# Nanobody swaps against a periplasmic mercury ion-binding protein

The target is the periplasmic mercury ion-binding protein from Psychromonas: MKKIFIILSLLMMANISLAAEQTVSLNVPTMTCPVCPFTVEKALKGVDGVISADVSFVGKMAKVTFDDQKITAAALTAATKNAGYPSTLKN

The starting nanobody, numbered sequentially along its chain: QVQLVESGGGLVQAGGSLRLSCAASGRSFSDYSVGWFRQAPGKERESVAAIDWDGGSPHYADSVKGRFTISRDNSKNTVYLQMNSLKPEDTAVYYCAANALTSESSGKAIYYWGQGTQVTVSS

Here is the predicted structure of the unmutated complex.
Amino acid sequence: MKKIFIILSLLMMANISLAAEQTVSLNVPTMTCPVCPFTVEKALKGVDGVISADVSFVGKMAKVTFDDQKITAAALTAATKNAGYPSTLKN
Amino acid sequence: QVQLVESGGGLVQAGGSLRLSCAASGRSFSDYSVGWFRQAPGKERESVAAIDWDGGSPHYADSVKGRFTISRDNSKNTVYLQMNSLKPEDTAVYYCAANALTSESSGKAIYYWGQGTQVTVSS
């Protein structure tokens, strides 16, 4: 009984840890100025639950890693839209 | 048409300093947003620093904050990048780029790129 509970707890902790982090790419076509990528980066990094944001000016794209138990990708697209840079989730 | 010419690159030891200049050939540079970008061999060109036309708060990549300072002198049609405490990972070709807003170009891509200047930081 105790050994079965310990094994089940370890599996749940491992699964929870694996499911807590997700990376997505956003297409941000309106980043057309030298300042624009910094504004986008600041908007994304300001969302509670974002772990990292790597903004590519040349690619018109942002690669965002986030805690998927705190937020969804919709929070990311909302943040860039509110900053004046509408984005779409890239499949 | 505006042409951008970067200068001030070179070979420098780690911990050293360089000042890059981006001079515009043309009449007015004062209404342009200007940025510095860099590209190391085999890597994507990345944003380093940028300053808007009105001299608002400059912006910096996290990797260069506290070490690099962007400034502009509109009377000389020139933007500068002061690079202090240089590291080997700062080795790249540095490009300046400029975009001006007009009724036709609002929301459009960067119109002008310089040819680049090499910065090499030896360990």
């Amino acid at each position: 009984m105790k050994k079965i509970f310990i094994i089940l707890s370890l599996l749940m902790m491992a699964n929870i840890s694996l499911a807590a982090e997700q990376t997505v790419s956003l297409n941000v076509p309106t980043m057309t100025c030298p300042v624009c990528p910094f504004t986008v980066e600041k908007a994304l990094k300001g969302v509670d639950g974002v772990i990292s944001a790597d903004v590519s000016f040349v690619g018109k794209m942002a690669k965002v890693t986030f805690d998927d138990q705190k937020i969804t990708a919709a929070a990311l697209t909302a943040a860039t839209k509110n900053a004046g840079y509408p984005s779409t989730l890239k499949n | 048409q505006v042409q951008l010419v970067e200068s001030g690159g070179g070979l420098v030891q780690a911990g050293g300093s360089l000042r890059l200049s981006c001079a515009a050939s043309g009449r007015s540079f004062s209404d342009y947003s200007v940025g510095w970008f860099r590209q190391a061999p085999g890597k994507e060109r990345e944003s380093v620093a940028a300053i808007d036309w009105d001299g608002g708060s400059p912006h910096y990549a996290d990797s260069v904050k506290g070490r690099f300072t962007i400034s502009r002198d509109n009377s000389k049609n020139t933007v500068y990048l002061q690079m202090n405490s240089l590291k080997p990972e700062d080795t790249a070709v540095y490009y300046c780029a400029a975009n001006a807003l007009t009724s036709e170009s609002s929301g459009k891509a960067i119109y002008y790129w310089g040819q680049g200047t090499q910065v090499t930081v030896s360990s």

Every structure and effect described here comes from a computer model's assessment of the interface, not from measurement.

## CDR3 and the target's T32–C33 loop

The binder's N99, in CDR3, hydrogen-bonds to the backbone of the target's T32 and rests against its C33. What does N99D do?

Prediction: The swap is very harmful, and the model can no longer place the nanobody with confidence. Aspartate has asparagine's shape, but it carries a negative charge and cannot donate a hydrogen bond. Either difference could matter this close to the target's backbone.

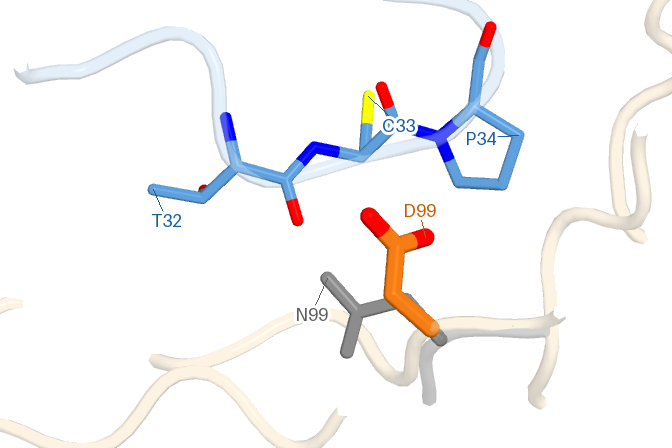
N99D overlaid on the earlier pose near target T32, C33 and P34, with the old side chain gray, the new one orange and target residues blue. Here and below, any dashes link polar atoms that lie close in one sampled model; the description keeps to bonds found in a majority of the models.

Further along CDR3, I110 has no consistent contact with the target. How does I110Y fare?

Prediction: It is very harmful too, leaving no reliable binding mode. Lost contacts cannot explain this, though the larger ring might disturb the loop's shape.

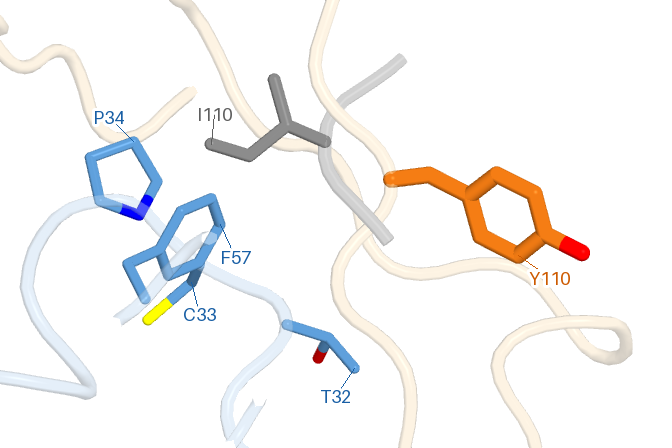
I110Y overlaid on the earlier pose, with target T32, C33, P34 and F57.

The binder's G107, also in CDR3, makes no lasting contact either. What happens with G107Y?

Prediction: This mutant is harmless, but brings no gain and is not kept. The tyrosine finds no stable partner on the target, which suggests that it sits outside the interface.

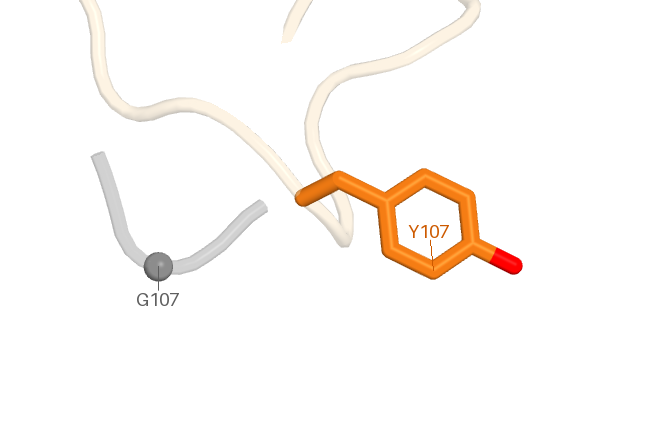
G107Y, with the old binder overlaid on the new pose and no target residue close enough to draw.

What about G107N, which puts a small polar side chain at that same non-contacting position?

Prediction: Again the effect is neutral, and glycine stays. Asparagine engages the target no more than tyrosine does, so this spot appears to tolerate quite different side chains.

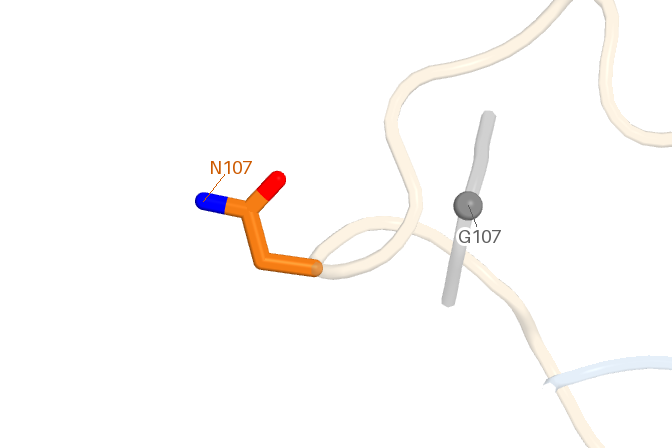
G107N, with the old binder overlaid on the new pose and no target residue in range.

The next mutant pairs N99D, at the binder's contact with target T32 and C33, with I110K, at a position with no regular contact. What is the result?

Prediction: The pair is harmful, though less so than N99D alone, and its placement is uncertain. Lysine may partly offset the added negative charge, but there is no dependable structure to support that idea.

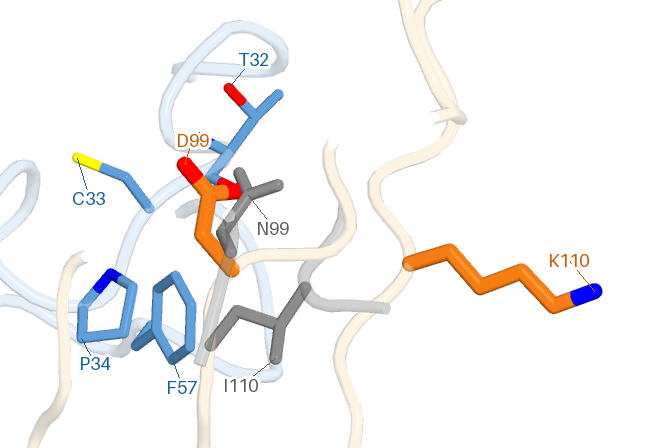
N99D and I110K, with target T32, C33, P34 and F57.

## CDR1 and CDR2 opposite the target's P34 and V35

In CDR2, the binder's A50 nestles against target P34, V35 and F38, while G107 in CDR3 has no steady partner. How do A50I and G107Q do together?

Prediction: The combination is strongly harmful, with no convincing docked structure. Since position 107 tolerates other swaps, A50I is the likelier cause: branched isoleucine may not fit where a methyl group does. This mutant does not separate the two.

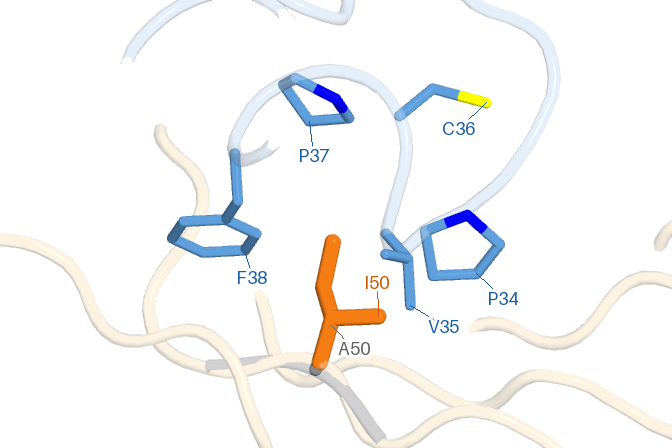
A50I overlaid on the earlier pose, with target P34, V35, C36, P37 and F38.

The binder's D52, in CDR2, only grazes target V35. What comes of D52N?

Prediction: A very harmful change, after which the model cannot settle on a pose. Such a faint contact does not account for so large an effect.

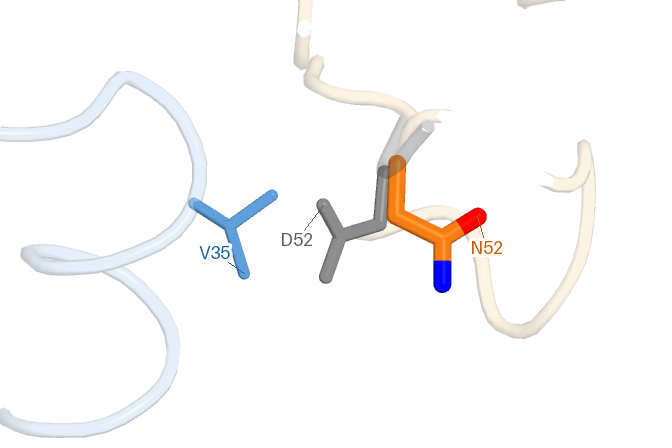
D52N overlaid on the earlier pose, beside target V35.

In CDR1, the binder's V34 just brushes the target's P34. What does V34Y do?

Prediction: It is harmful, and the complex becomes uncertain. This position usually points into a nanobody's core, so a bulky ring may upset the binder's own packing.

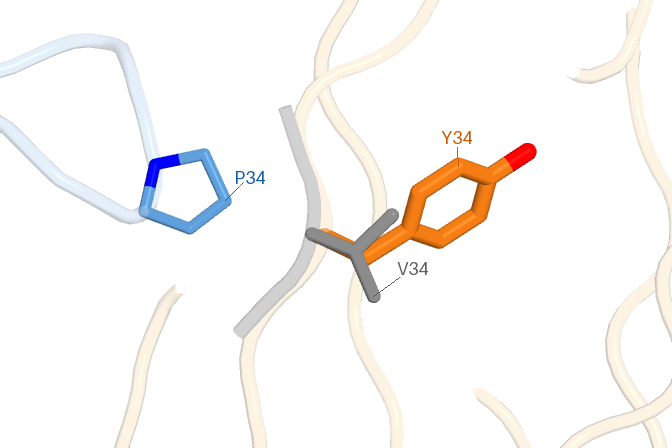
V34Y, with target P34.

Now take V34F with N99F, replacing the binder's light touch on target P34 and its contacts with target T32 and C33. How do the two rings fare?

Prediction: Together they are severely harmful, and no trustworthy pose emerges. Phenylalanine cannot make asparagine's side-chain hydrogen bonds, and it adds bulk at both sites. Either swap could be responsible.

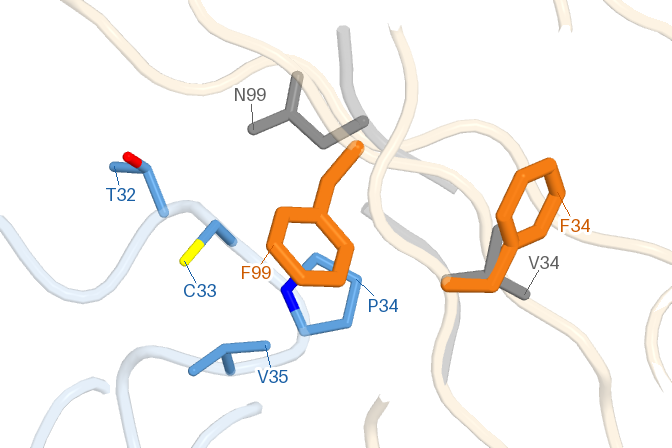
N99F and V34F overlaid on the earlier pose, with target T32, C33, P34 and V35.

## Around the target's T32–V35 stretch

The starting nanobody is still the best design so far. Its D52 skims target V35, and its Y111, in CDR3, has no steady contact. What do D52Y and Y111N do together?

Prediction: The pair is helpful, and both swaps are carried forward. Y52 now lies against target V35, and N111 hydrogen-bonds to the backbone of target T32. Both make chemical sense, as a ring can cover a greasy valine and an amide can pair with an exposed backbone. Because they arrive together, neither can claim the gain alone.

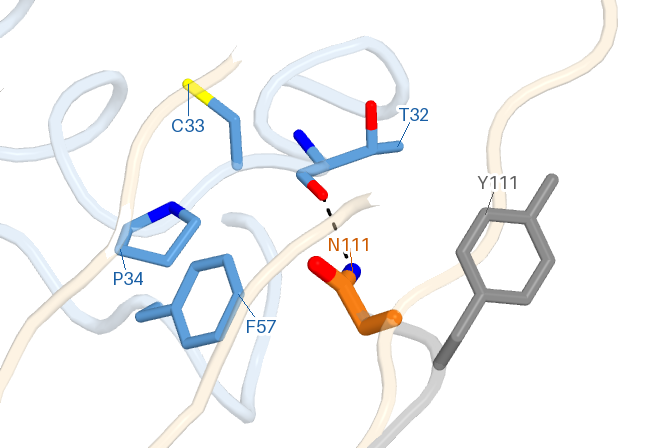
Y111N, with target T32, C33, P34 and F57.

In this updated binder, N99 leans on target C33 while N111 bonds to the backbone of target T32. What happens with N99E plus N111R?

Prediction: This mutant is highly harmful and cannot be docked with confidence. Two compact, neutral amides become longer, charged side chains, which probably fit poorly against this loop.

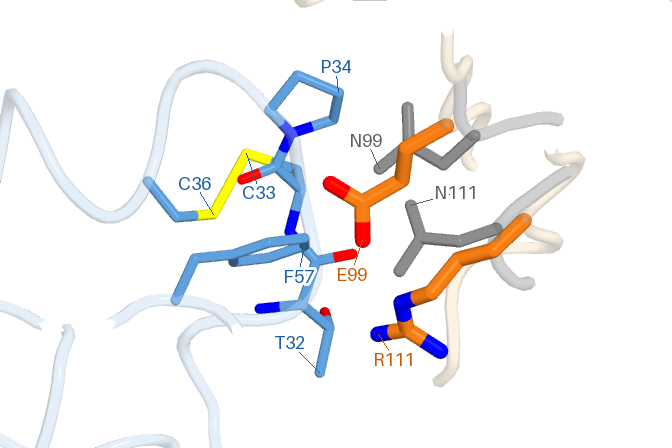
N99E and N111R overlaid on the earlier pose, with target T32, C33, P34, C36 and F57.

The binder's G35 in CDR1 is at the edge of contact with target P34, as is its I51 in CDR2 with target V35. How about G35R with I51F?

Prediction: The effect is very harmful, with no clear binding mode. Glycine leaves room that arginine would fill, perhaps crowding the target's proline, while phenylalanine could strain the binder's fold. Their shares of the damage are unknown.

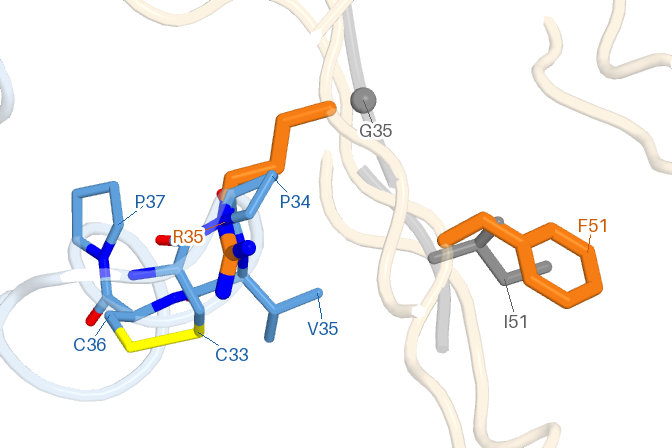
G35R and I51F overlaid on the earlier pose, with target C33, P34, V35, C36 and P37.

The binder's A50 still sits against target P34, V35 and F38. What does A50Y do on its own?

Prediction: Tyrosine here is very harmful, and the model loses confidence in the complex. As with the isoleucine mutant, the likely problem is space. A hydrophobic patch offers little to a ring that cannot fit beside it.

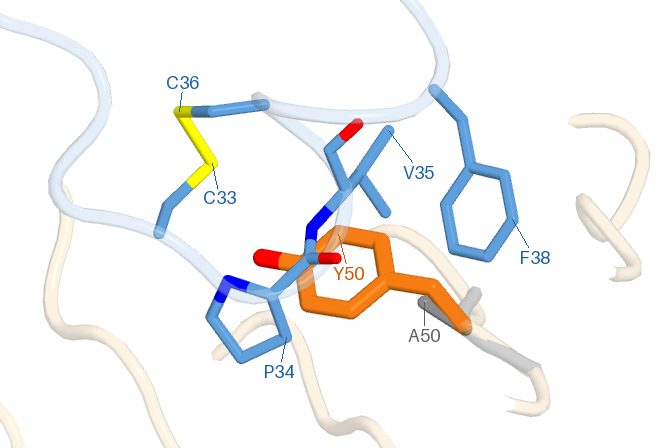
A50Y overlaid on the earlier pose, with target C33, P34, V35, C36 and F38.

At the base of CDR3, the binder's A97 lightly touches target P34, and nearby N99 rests on target C33. How does A97Y with N99D turn out?

Prediction: It is strongly harmful, again without a reliable pose. N99D is already damaging by itself in the starting design, so this says little about A97Y.

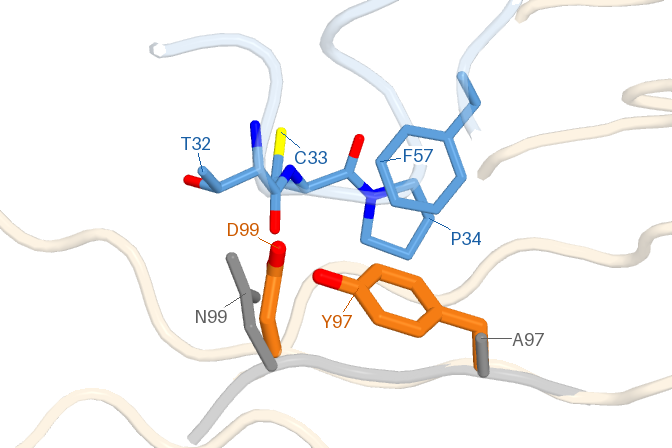
N99D and A97Y overlaid on the earlier pose, with target T32, C33, P34 and F57.

## The CDR loops, from rim to center

The binder's D31, in CDR1, makes no consistent contact with the target. What does D31L do?

Prediction: The swap is helpful, and it joins D52Y and Y111N in the best design so far. L31 has no steady contact either, so the contacts leave the gain unexplained. An indirect effect of loop shape or lost charge is possible.

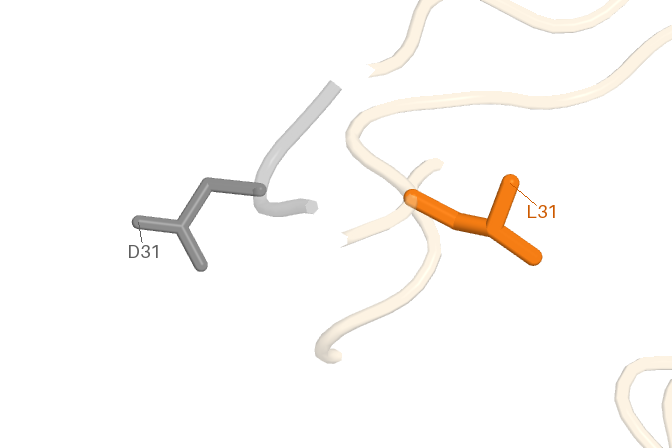
D31L, with the old binder overlaid on the new pose and no target residue near enough to show.

The binder's N111 hydrogen-bonds to the backbone of target T32. What follows from N111D?

Prediction: This single swap is very harmful and leaves the pose in doubt. Size hardly changes, so the added charge or the missing hydrogen-bond donor is the probable cause, echoing N99D.

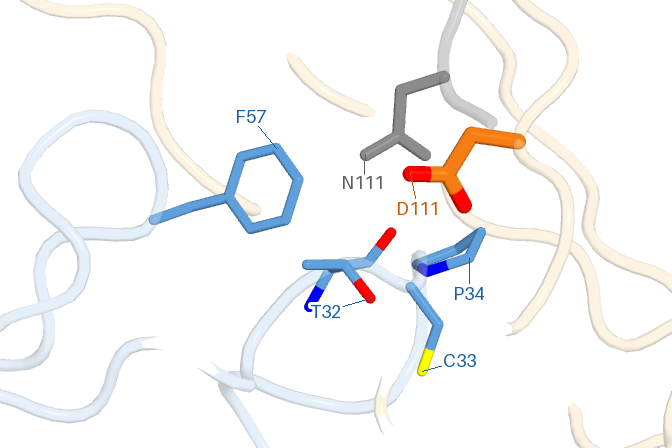
N111D, with target T32, C33, P34 and F57.

The binder's I51 glances off target V35, while N99 bonds to the backbone of target T32 and meets its C33. What do I51P and N99Y do?

Prediction: They are very harmful as a pair, and the nanobody docks differently. Y99 lies against target P34 and V35, P51 only grazes target P34, and position 99 loses its hydrogen bond. The new packing seems a poor trade, although proline may also distort CDR2.

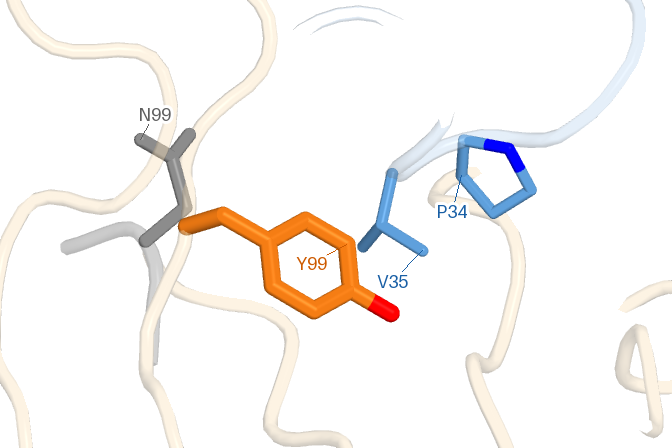
N99Y, with the old binder overlaid on the new pose, beside target P34 and V35.

Back at the binder's A50, which touches target P34, V35 and F38, how does A50E fare?

Prediction: Glutamate is severely harmful, with no credible pose. Like isoleucine and tyrosine it is larger than alanine, so crowding could explain all three. It would also push a charge against nonpolar residues.

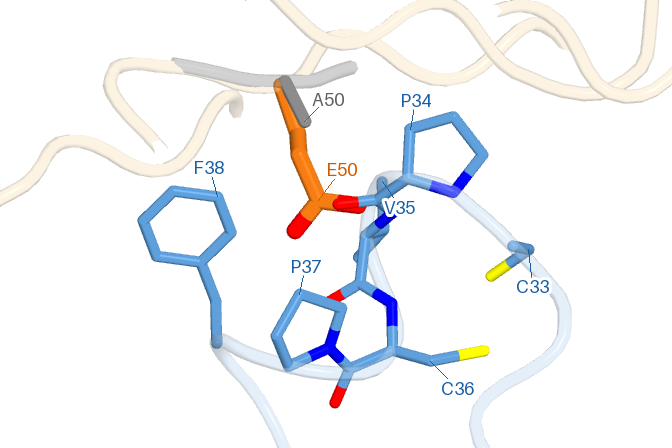
A50E overlaid on the earlier pose, with target C33, P34, V35, C36, P37 and F38.

What does N111R do alone, in place of the binder's asparagine bonded to the backbone of target T32?

Prediction: It is very harmful, and the model finds no firm placement. Arginine can donate hydrogen bonds, so being a donor is apparently not enough. Together with N111D, this suggests a preference for a short, neutral amide.

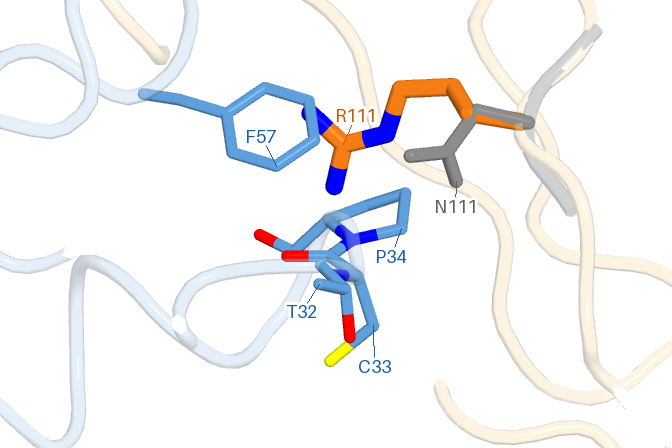
N111R overlaid on the earlier pose, with target T32, C33, P34 and F57.

## The whole interface

The best design overall carries D31L, D52Y and Y111N. It is predicted to be a large improvement on the start, with a moderately confident interface.

Its sequence is: QVQLVESGGGLVQAGGSLRLSCAASGRSFSLYSVGWFRQAPGKERESVAAIYWDGGSPHYADSVKGRFTISRDNSKNTVYLQMNSLKPEDTAVYYCAANALTSESSGKAINYWGQGTQVTVSS

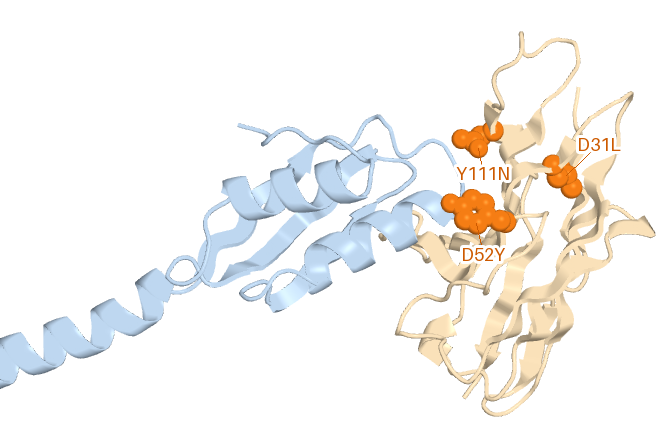
The final complex, with the target pale blue, the binder pale orange and side chains that differ from the start as orange spheres.

## What this target wants

The predictions favor a close fit over the target's nonpolar P34, V35 and F38. The binder's A50 touches all three and does best left small. Around it, binder Y52 covers target V35, H59 meets target V35 and F38, and S47 rests on target F38.

At the backbone of the target's T32, the predictions favor neutral amides. Binder N99 and N111 both hydrogen-bond there, and N99 also contacts target C33. The support for Y52 over the original aspartate, and N111 over the original tyrosine, comes from the two as a pair.

The framework supplies the rest of the modelled interface. Binder F37 packs against target P34 and F57, W113 against target F57, and R45 against target V58. Binder D62 forms a salt bridge with target K45, despite lying near the like-charged target E41. None of these binder positions is varied here, so their ideal side chains remain open.

The predictions argue against bulk or charge at binder position 50, charged or aromatic replacements at 99, charges at 111, rings at 34 and asparagine at 52. Positions without steady contacts still need checking one by one: 107 tolerates tyrosine and asparagine, 110 fares badly with tyrosine, and 31 prefers leucine to aspartate.